Biochemist: The surface this nanobody covers is a mostly helical patch of an actinomycete chorismate mutase, where leucines lie among charged and polar side chains.

The target: MFVPTSAIPTTTSSAANMVTTSTGPDEHIADLRDHINDIDTQLVDLWRQRAALSKEIGTTRVAAGGTRLVLSREREILQHFSTELGEDGTQLALLLLRAGRGKL

The starting nanobody: QVQLQESGGGLVQAGGSLRLSCAASGSTSSIVIVGWYRQAPGKLRELVAAIYSDGDIIYADSVKGRFTISRDNAKNTVYLQMNSLKAEDTAVYYCNAGSIRGGKLNEYWGQGTQVTVSS

Predicted starting complex, target first:
């Protein structure tokens, strides 16, 4: 006689939308936002990892007698992101490349 | 398609200045980077300076503090102001543009302009 109840009916003010007191559209949206927040955390982590690797490559190239920057490589990256994400990809790649250059 | 025309090269004494221009024509709206390269006799072509469409700028270490890259969007022209010129700056200077349209990179080069620095 354990009764799992959504014992609380919908409160009045949302009655026009027939919103329930249980898992409704608002709770589903909250769940989706939680997943997006997790993705955003991963994106920031990947951004930082990529920037650190790019800076290490630049430092390593200079230590080996080369140049810090290789524009042919940057163009390959611009092409890759632009192919995958269109104009938004081009803008994202410009930001990623800038982050990888750091202070010059 | 993009055409690039350099101008402003010439003979100058050490310590002097020159301003190079790179005028772009054609489908210029998809340009994402404009760079200046140089090539001295018997040497590889090297990057001198570049300006990105977001306004970020880079310089080769050998020219930092002496050269300034800038852009005039109304004229579709990128400039390289070269101050405190040295004999080792003698080279043919090339303008290069990278353009992306539909995910495809296109690269364009000017014909080059000679810079000669005399002592």
């Amino acid at each position: 006689m354990f009764v799992p109840t959504s014992a609380i009916p919908t409160t009045t003010s949302s009655a026009a939308n027939m919103v329930t007191t249980s898992t409704g559209p608002d709770e589903h949206i909250a769940d989706l936002r939680d997943h997006i927040n997790d993705i955003d955390t991963q994106l920031v982590d990947l951004w930082r990892q990529r920037a650190a690797l790019s800076k290490e490559i630049g430092t390593t190239r200079v230590a080996a007698g080369g140049t810090r920057l290789v524009l042919s490589r940057e163009r390959e990256i611009l092409q890759h992101f632009s192919t995958e994400l269109g104009e938004d990809g081009t803008q994202l790649a410009l930001l990623l490349l800038r982050a990888g250059r750091g202070k010059l | 398609q993009v055409q690039l025309q350099e101008s402003g090269g010439g003979l100058v004494q050490a310590g002097g200045s020159l301003r190079l221009s790179c005028a772009a024509s054609g489908s210029t709206s998809s340009i994402v980077i404009v760079g200046w390269y140089r090539q001295a006799p018997g040497k590889l072509r090297e990057l001198v300076a570049a300006i990105y469409s977001d306004g970020d700028i880079i310089y080769a270490d050998s020219v930092k503090g002496r050269f300034t890259i800038s852009r005039d969007n109304a004229k579709n022209t990128v400039y390289l102001q070269m101050n405190s010129l040295k004999a080792e700056d003698t080279a043919v200077y090339y303008c290069n543009a990278g353009s992306i349209r539909g995910g495809k990179l296109n690269e364009y080069w000017g014909q080059g302009t000679q810079v000669t620095v005399s002592s």

Structural biologist: All structures and binding effects here are computed, not measured, and may be mistaken. Numbering runs sequentially along each chain, without an antibody scheme.

Biochemist: What does Ile100→Leu in the binder's CDR3 do?

Structural biologist: Predicted binding is essentially unchanged. Leucine keeps isoleucine's packing against target Leu78 and Ser82 and adds Gln79, a modest rearrangement between similar hydrophobic side chains. The starting design remains the current lead.

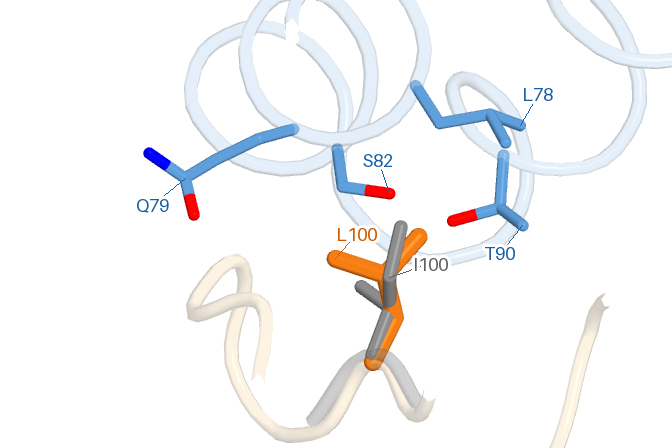
Ile100→Leu near target Leu78, Gln79 and Ser82, with the old side chain gray, the new one orange and target residues blue. Dashes in these pictures mark polar contacts in a single prediction; a bond that most other predictions lack is treated as absent in the text.

Biochemist: And Ile100→Leu with Lys104→Gln in CDR3, plus Ala50→Trp and Ser53→Trp in CDR2?

Structural biologist: That set is predicted to destabilize the complex greatly, and no reliable pose emerges. Ala50, Ser53 and Lys104 only graze target Leu71, Leu94 and Gln79, respectively. Two bulky tryptophans may not fit, but their effect isn't isolated.

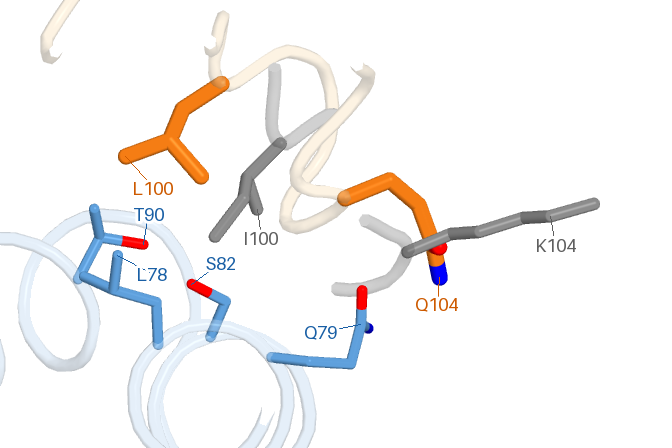
Ile100→Leu and Lys104→Gln, with target Leu78, Gln79, Ser82 and Thr90.

Biochemist: What about Gly102→Asn with Glu107→Val, both in CDR3?

Structural biologist: The predicted effect is strongly negative, and the binder's placement becomes uncertain. Gly102 has no consistent target contact, while Glu107 forms a salt bridge with target Arg75 that valine cannot make. That loss may matter in this background, as may reduced loop flexibility.

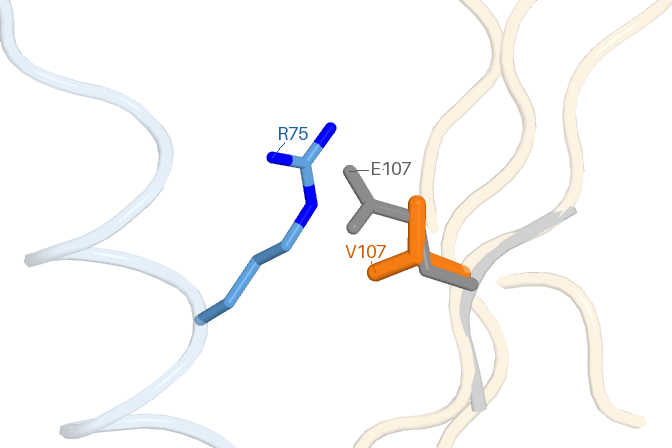
Glu107→Val near target Arg75, with the variant laid onto the earlier design's pose.

Biochemist: Suppose CDR3 takes Ile100→Met and Leu105→Phe.

Structural biologist: The modelled interaction stays about as strong. Flexible methionine extends the packing from target Leu78 and Ser82 to Gln79 and Thr90. Phenylalanine keeps leucine's contact with target Arg75 and its backbone hydrogen bond to Gln79, but stops packing against Gln79. Neither is carried forward.

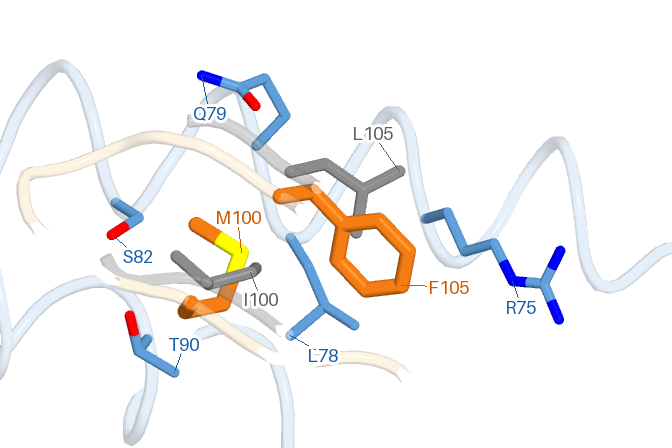
Ile100→Met and Leu105→Phe among target Arg75, Leu78, Gln79, Ser82 and Thr90.

Biochemist: How does Leu105→Asp fare alone?

Structural biologist: It is expected to be a stronger binder and becomes the current lead. Aspartate gives up leucine's contacts with target Arg75 and Gln79, and binder Asn96, Gly103 and Glu107 lose polar links. Meanwhile binder Val32, Ile33 and Tyr37 gain packing against target Leu78, Glu74 and Leu71, respectively. Since aspartate holds no steady contact, the benefit may come from the binder settling differently.

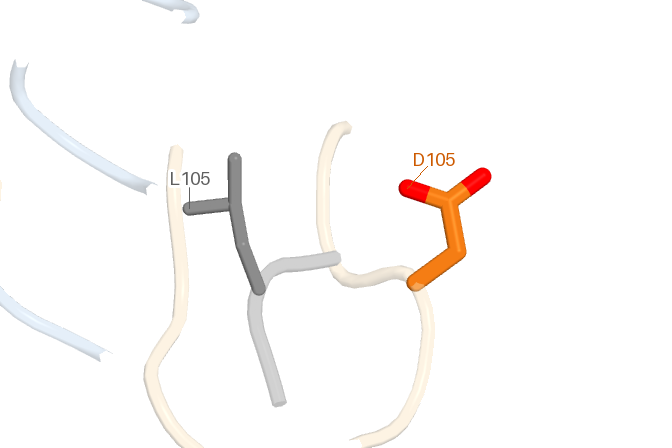
Leu105→Asp, with the old binder laid onto the new pose and no target residue close enough to draw.

Biochemist: On that background, what does Asp54→Tyr in CDR2 do?

Structural biologist: Predicted binding is sharply reduced, with no dependable pose. Asp54 rests against target Leu94 and pairs with Arg98. Tyrosine removes the charge and adds a large ring, and either could be responsible.

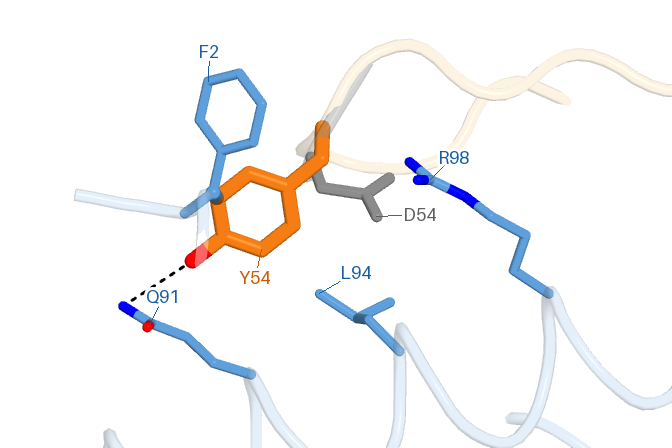
Asp54→Tyr near target Gln91, Leu94 and Arg98.

Biochemist: And Ile58→Arg in CDR2 with Ile100→Met?

Structural biologist: The modelled interaction gets weaker. Arginine keeps isoleucine's packing against target Leu69 and Arg101 and hydrogen-bonds to the target backbone at Arg101 and Gly102, but brings positive charge close to that arginine. Methionine trades target Thr90 for Arg75. Repulsion is a plausible cause, though the substitutions aren't separated.

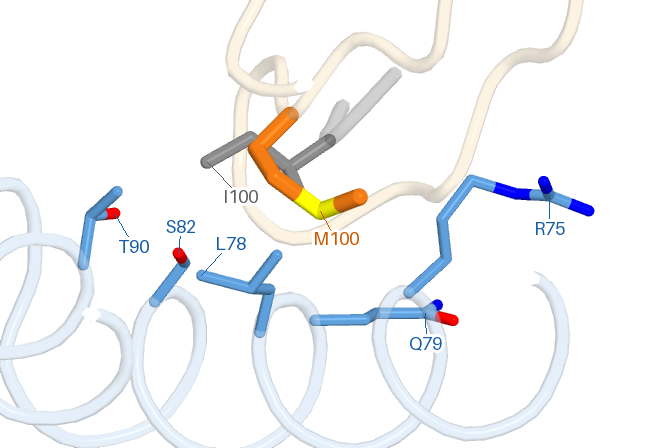
Ile100→Met with target Arg75, Leu78, Gln79, Ser82 and Thr90.

Biochemist: What comes of Gly98→Thr in CDR3?

Structural biologist: The predicted effect is roughly neutral, so the current lead stands. Threonine packs against target Arg75, which glycine hardly reaches, and binder Glu107 regains its salt bridge. Binder Val32 and Ile33 lose packing, perhaps offsetting those gains.

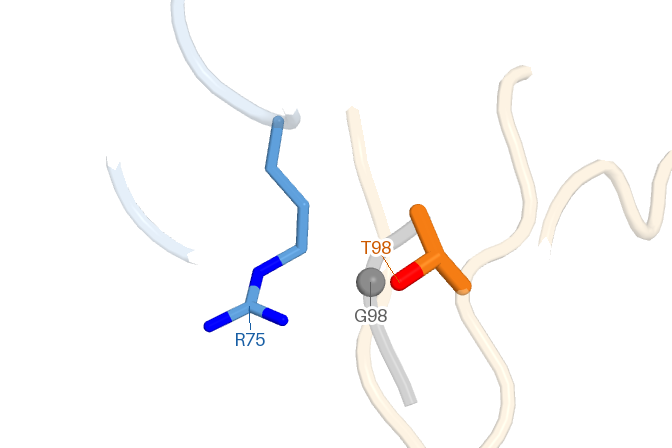
Gly98→Thr beside target Arg75.

Biochemist: How about Tyr52→Arg in CDR2?

Structural biologist: This is expected to be a much weaker binder, and its pose is unresolved. Tyr52 hydrogen-bonds to target Glu74 and Arg101 and packs against both, as well as Leu94. Arginine probably cannot replace that ring, and its charge could repel target Arg101.

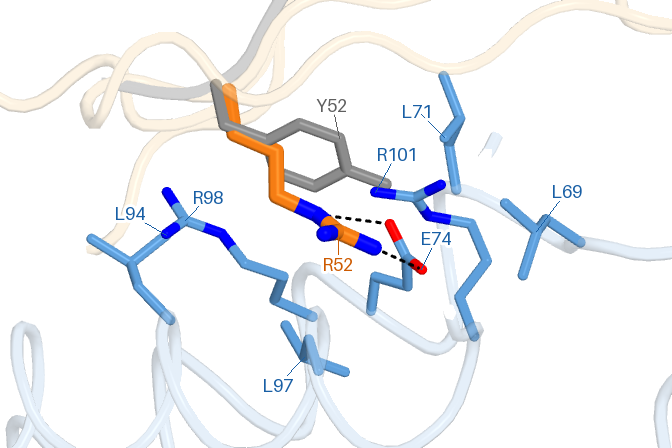
Tyr52→Arg among target Glu74, Leu94, Arg98 and Arg101.

Biochemist: And Ile100→Pro?

Structural biologist: Proline is predicted to destabilize the complex. It keeps target Leu78 but exchanges Gln79 and Thr90 for Ser82. Binder Ile33 and Tyr37 also lose packing against target Leu71, although Glu107 pairs with target Arg75. The rigid ring may reshape CDR3 unfavorably.

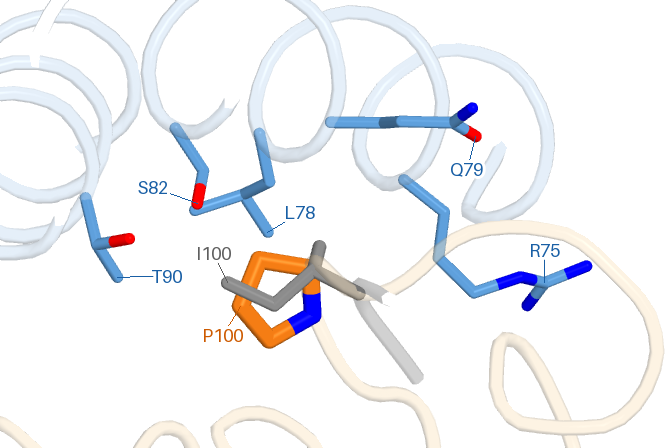
Ile100→Pro near target Leu78, Gln79, Ser82 and Thr90.

Biochemist: What happens with Ile33→Leu in CDR1, Tyr52→Trp in CDR2, and Arg101→Pro and Asn106→Asp in CDR3?

Structural biologist: The modelled interaction gets far weaker. Leu33 keeps target Leu71 but loses Glu74, Arg75 and Leu78. Trp52 adds packing against target Leu69 and Leu71, yet lacks tyrosine's hydrogen bond to target Arg101. Binder positions 101 and 106 scarcely meet the target before or after. The lost contacts may outweigh the new ones, but no single substitution can be blamed.

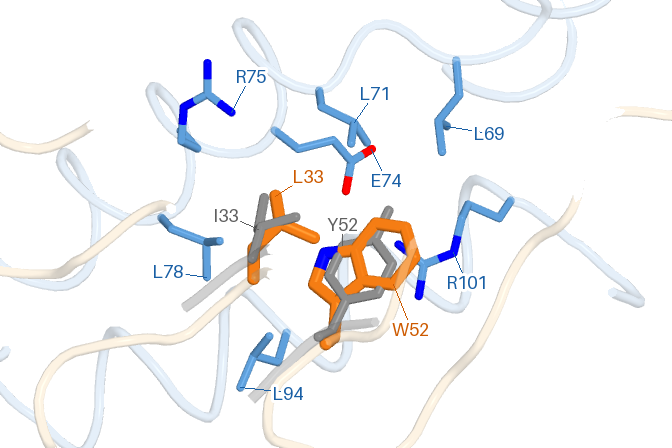
Tyr52→Trp and Ile33→Leu near target Leu71, Glu74, Leu78 and Arg101.

Biochemist: And Asp54→Asn together with Glu107→Val?

Structural biologist: Predicted binding is improved, making this the current lead. Asparagine stays against target Leu94 but loses the salt bridge to Arg98. Glu107 has no salt bridge to surrender in this background, and valine likewise only brushes target Arg75. The contacts don't explain the gain, though they suggest that tyrosine's trouble at 54 is more about bulk than charge.

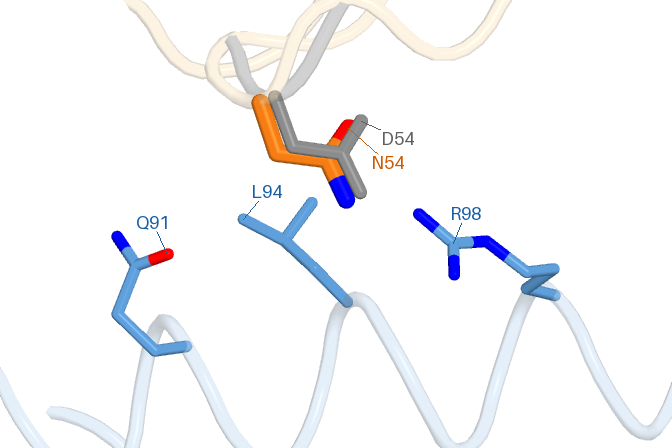
Asp54→Asn with target Gln91, Leu94 and Arg98.

Biochemist: What do Gly98→Thr, Ile100→Leu, Gly102→Asn and Asp105→Leu do together in CDR3?

Structural biologist: They are predicted to stabilize the complex, and all four pass into the current lead. Thr98 packs against and hydrogen-bonds to target Arg75, while the restored Leu105 covers Arg75 and Gln79. Leu100 adds target Ser82 but loses a backbone hydrogen bond to Gln79, and Asn102 just brushes Ser82. Binder Asn96 regains its bond to target Arg75, although Val32 and Ile33 lose some packing. The loop may fit better as a whole, with no one substitution earning the credit.

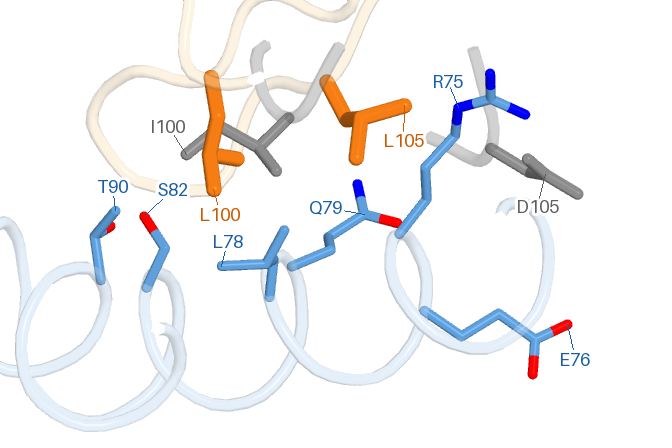
Ile100→Leu and Asp105→Leu along target Arg75, Leu78, Gln79 and Ser82.

Biochemist: How about Tyr52→Lys, with Asn96→Glu, Leu100→Lys and Gly103→Glu in CDR3?

Structural biologist: The predicted effect is heavily negative. Lys52, Glu96 and Lys100 form salt bridges with target Glu74, Arg75 and Glu87, respectively. However, Lys52 sacrifices tyrosine's contacts with target Arg101 and puts like charge beside it, Lys100 leaves target Leu78 and Gln79, and Glu103 loses a backbone bond to target Ser82. The new charge pairs apparently cannot compensate.

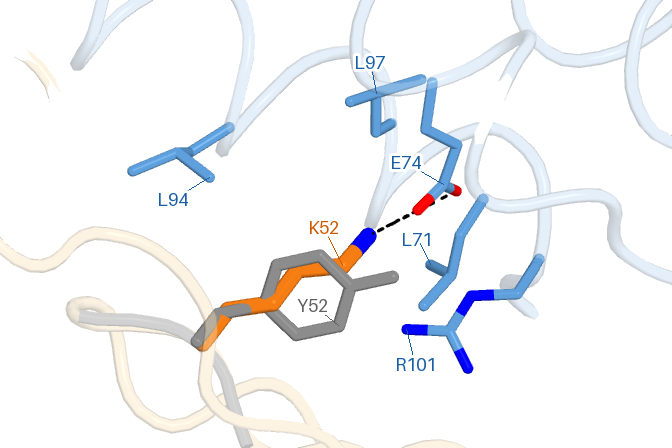
Tyr52→Lys near target Glu74, Leu94 and Arg101.

Biochemist: And Leu100→Trp with Leu105→His?

Structural biologist: Predicted binding is greatly reduced. Tryptophan shifts from target Leu78 toward Thr83. Histidine picks up target Leu78 and a backbone bond to Gln79, but abandons leucine's packing against Arg75 and Gln79. Binder Val32 gains contacts while Gly103 loses its bond to target Ser82, suggesting that the two rings together displace the loop.

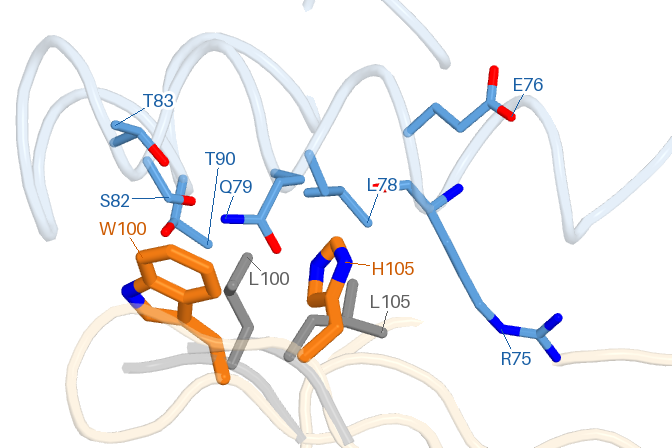
Leu100→Trp and Leu105→His near target Arg75, Leu78, Gln79, Ser82 and Thr83.

Biochemist: What does Asn96→Ser do?

Structural biologist: Predicted binding is about the same, and the current lead stays. The shorter serine loses the hydrogen bond to target Arg75, so that bond seems dispensable here, perhaps because binder Thr98 also supplies one.

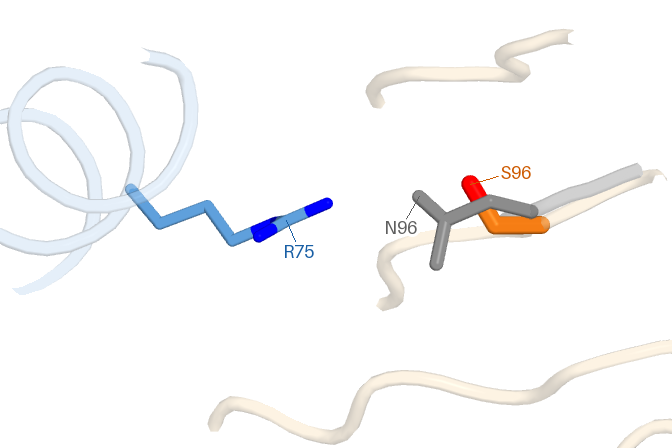
Asn96→Ser beside target Arg75.

Biochemist: Which design comes out best overall?

Structural biologist: The one carrying Asp54→Asn, Gly98→Thr, Ile100→Leu, Gly102→Asn and Glu107→Val, with position 105 back at leucine. It is expected to be a much stronger binder than the start, and its interface is confidently modelled. Gly102→Asn and Glu107→Val, strongly unfavorable as a pair in the starting design, both appear in it, so background matters.

Its sequence: QVQLQESGGGLVQAGGSLRLSCAASGSTSSIVIVGWYRQAPGKLRELVAAIYSNGDIIYADSVKGRFTISRDNAKNTVYLQMNSLKAEDTAVYYCNATSLRNGKLNVYWGQGTQVTVSS

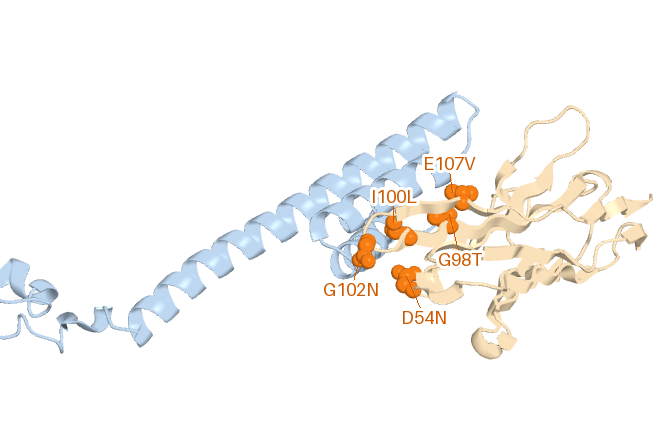
The whole final complex, with the target pale blue, the binder pale orange and side chains that differ from the start as orange spheres.

Biochemist: So what does this target want from a binder?

Structural biologist: In CDR2, the predictions favor tyrosine at 52, bridging target Glu74 and Arg101, and a compact polar residue at 54 against target Leu94. They retain binder Asp56, paired with target Arg98 and Arg101, and hydrophobic Ile58 against target Leu69. Binder Tyr37 and Leu47 cover target Leu71, and Ile33 meets target Leu78, though Asp56, Tyr37 and Leu47 are never varied.

In CDR3, they favor a medium-sized aliphatic side chain at 100 against target Leu78, Gln79 and Ser82, with the backbone of binder Gly103 bonding to the latter two. Binder Thr98, Leu105 and Val107 pack around target Arg75 as a set, though 105 also accepts aspartate in another background.

They disfavor replacing Tyr52, a large ring at 54, proline at 100 and, less certainly, positive charge near target Arg101 or paired rings at 100 and 105. Extra salt bridges alone do not ensure better predicted binding.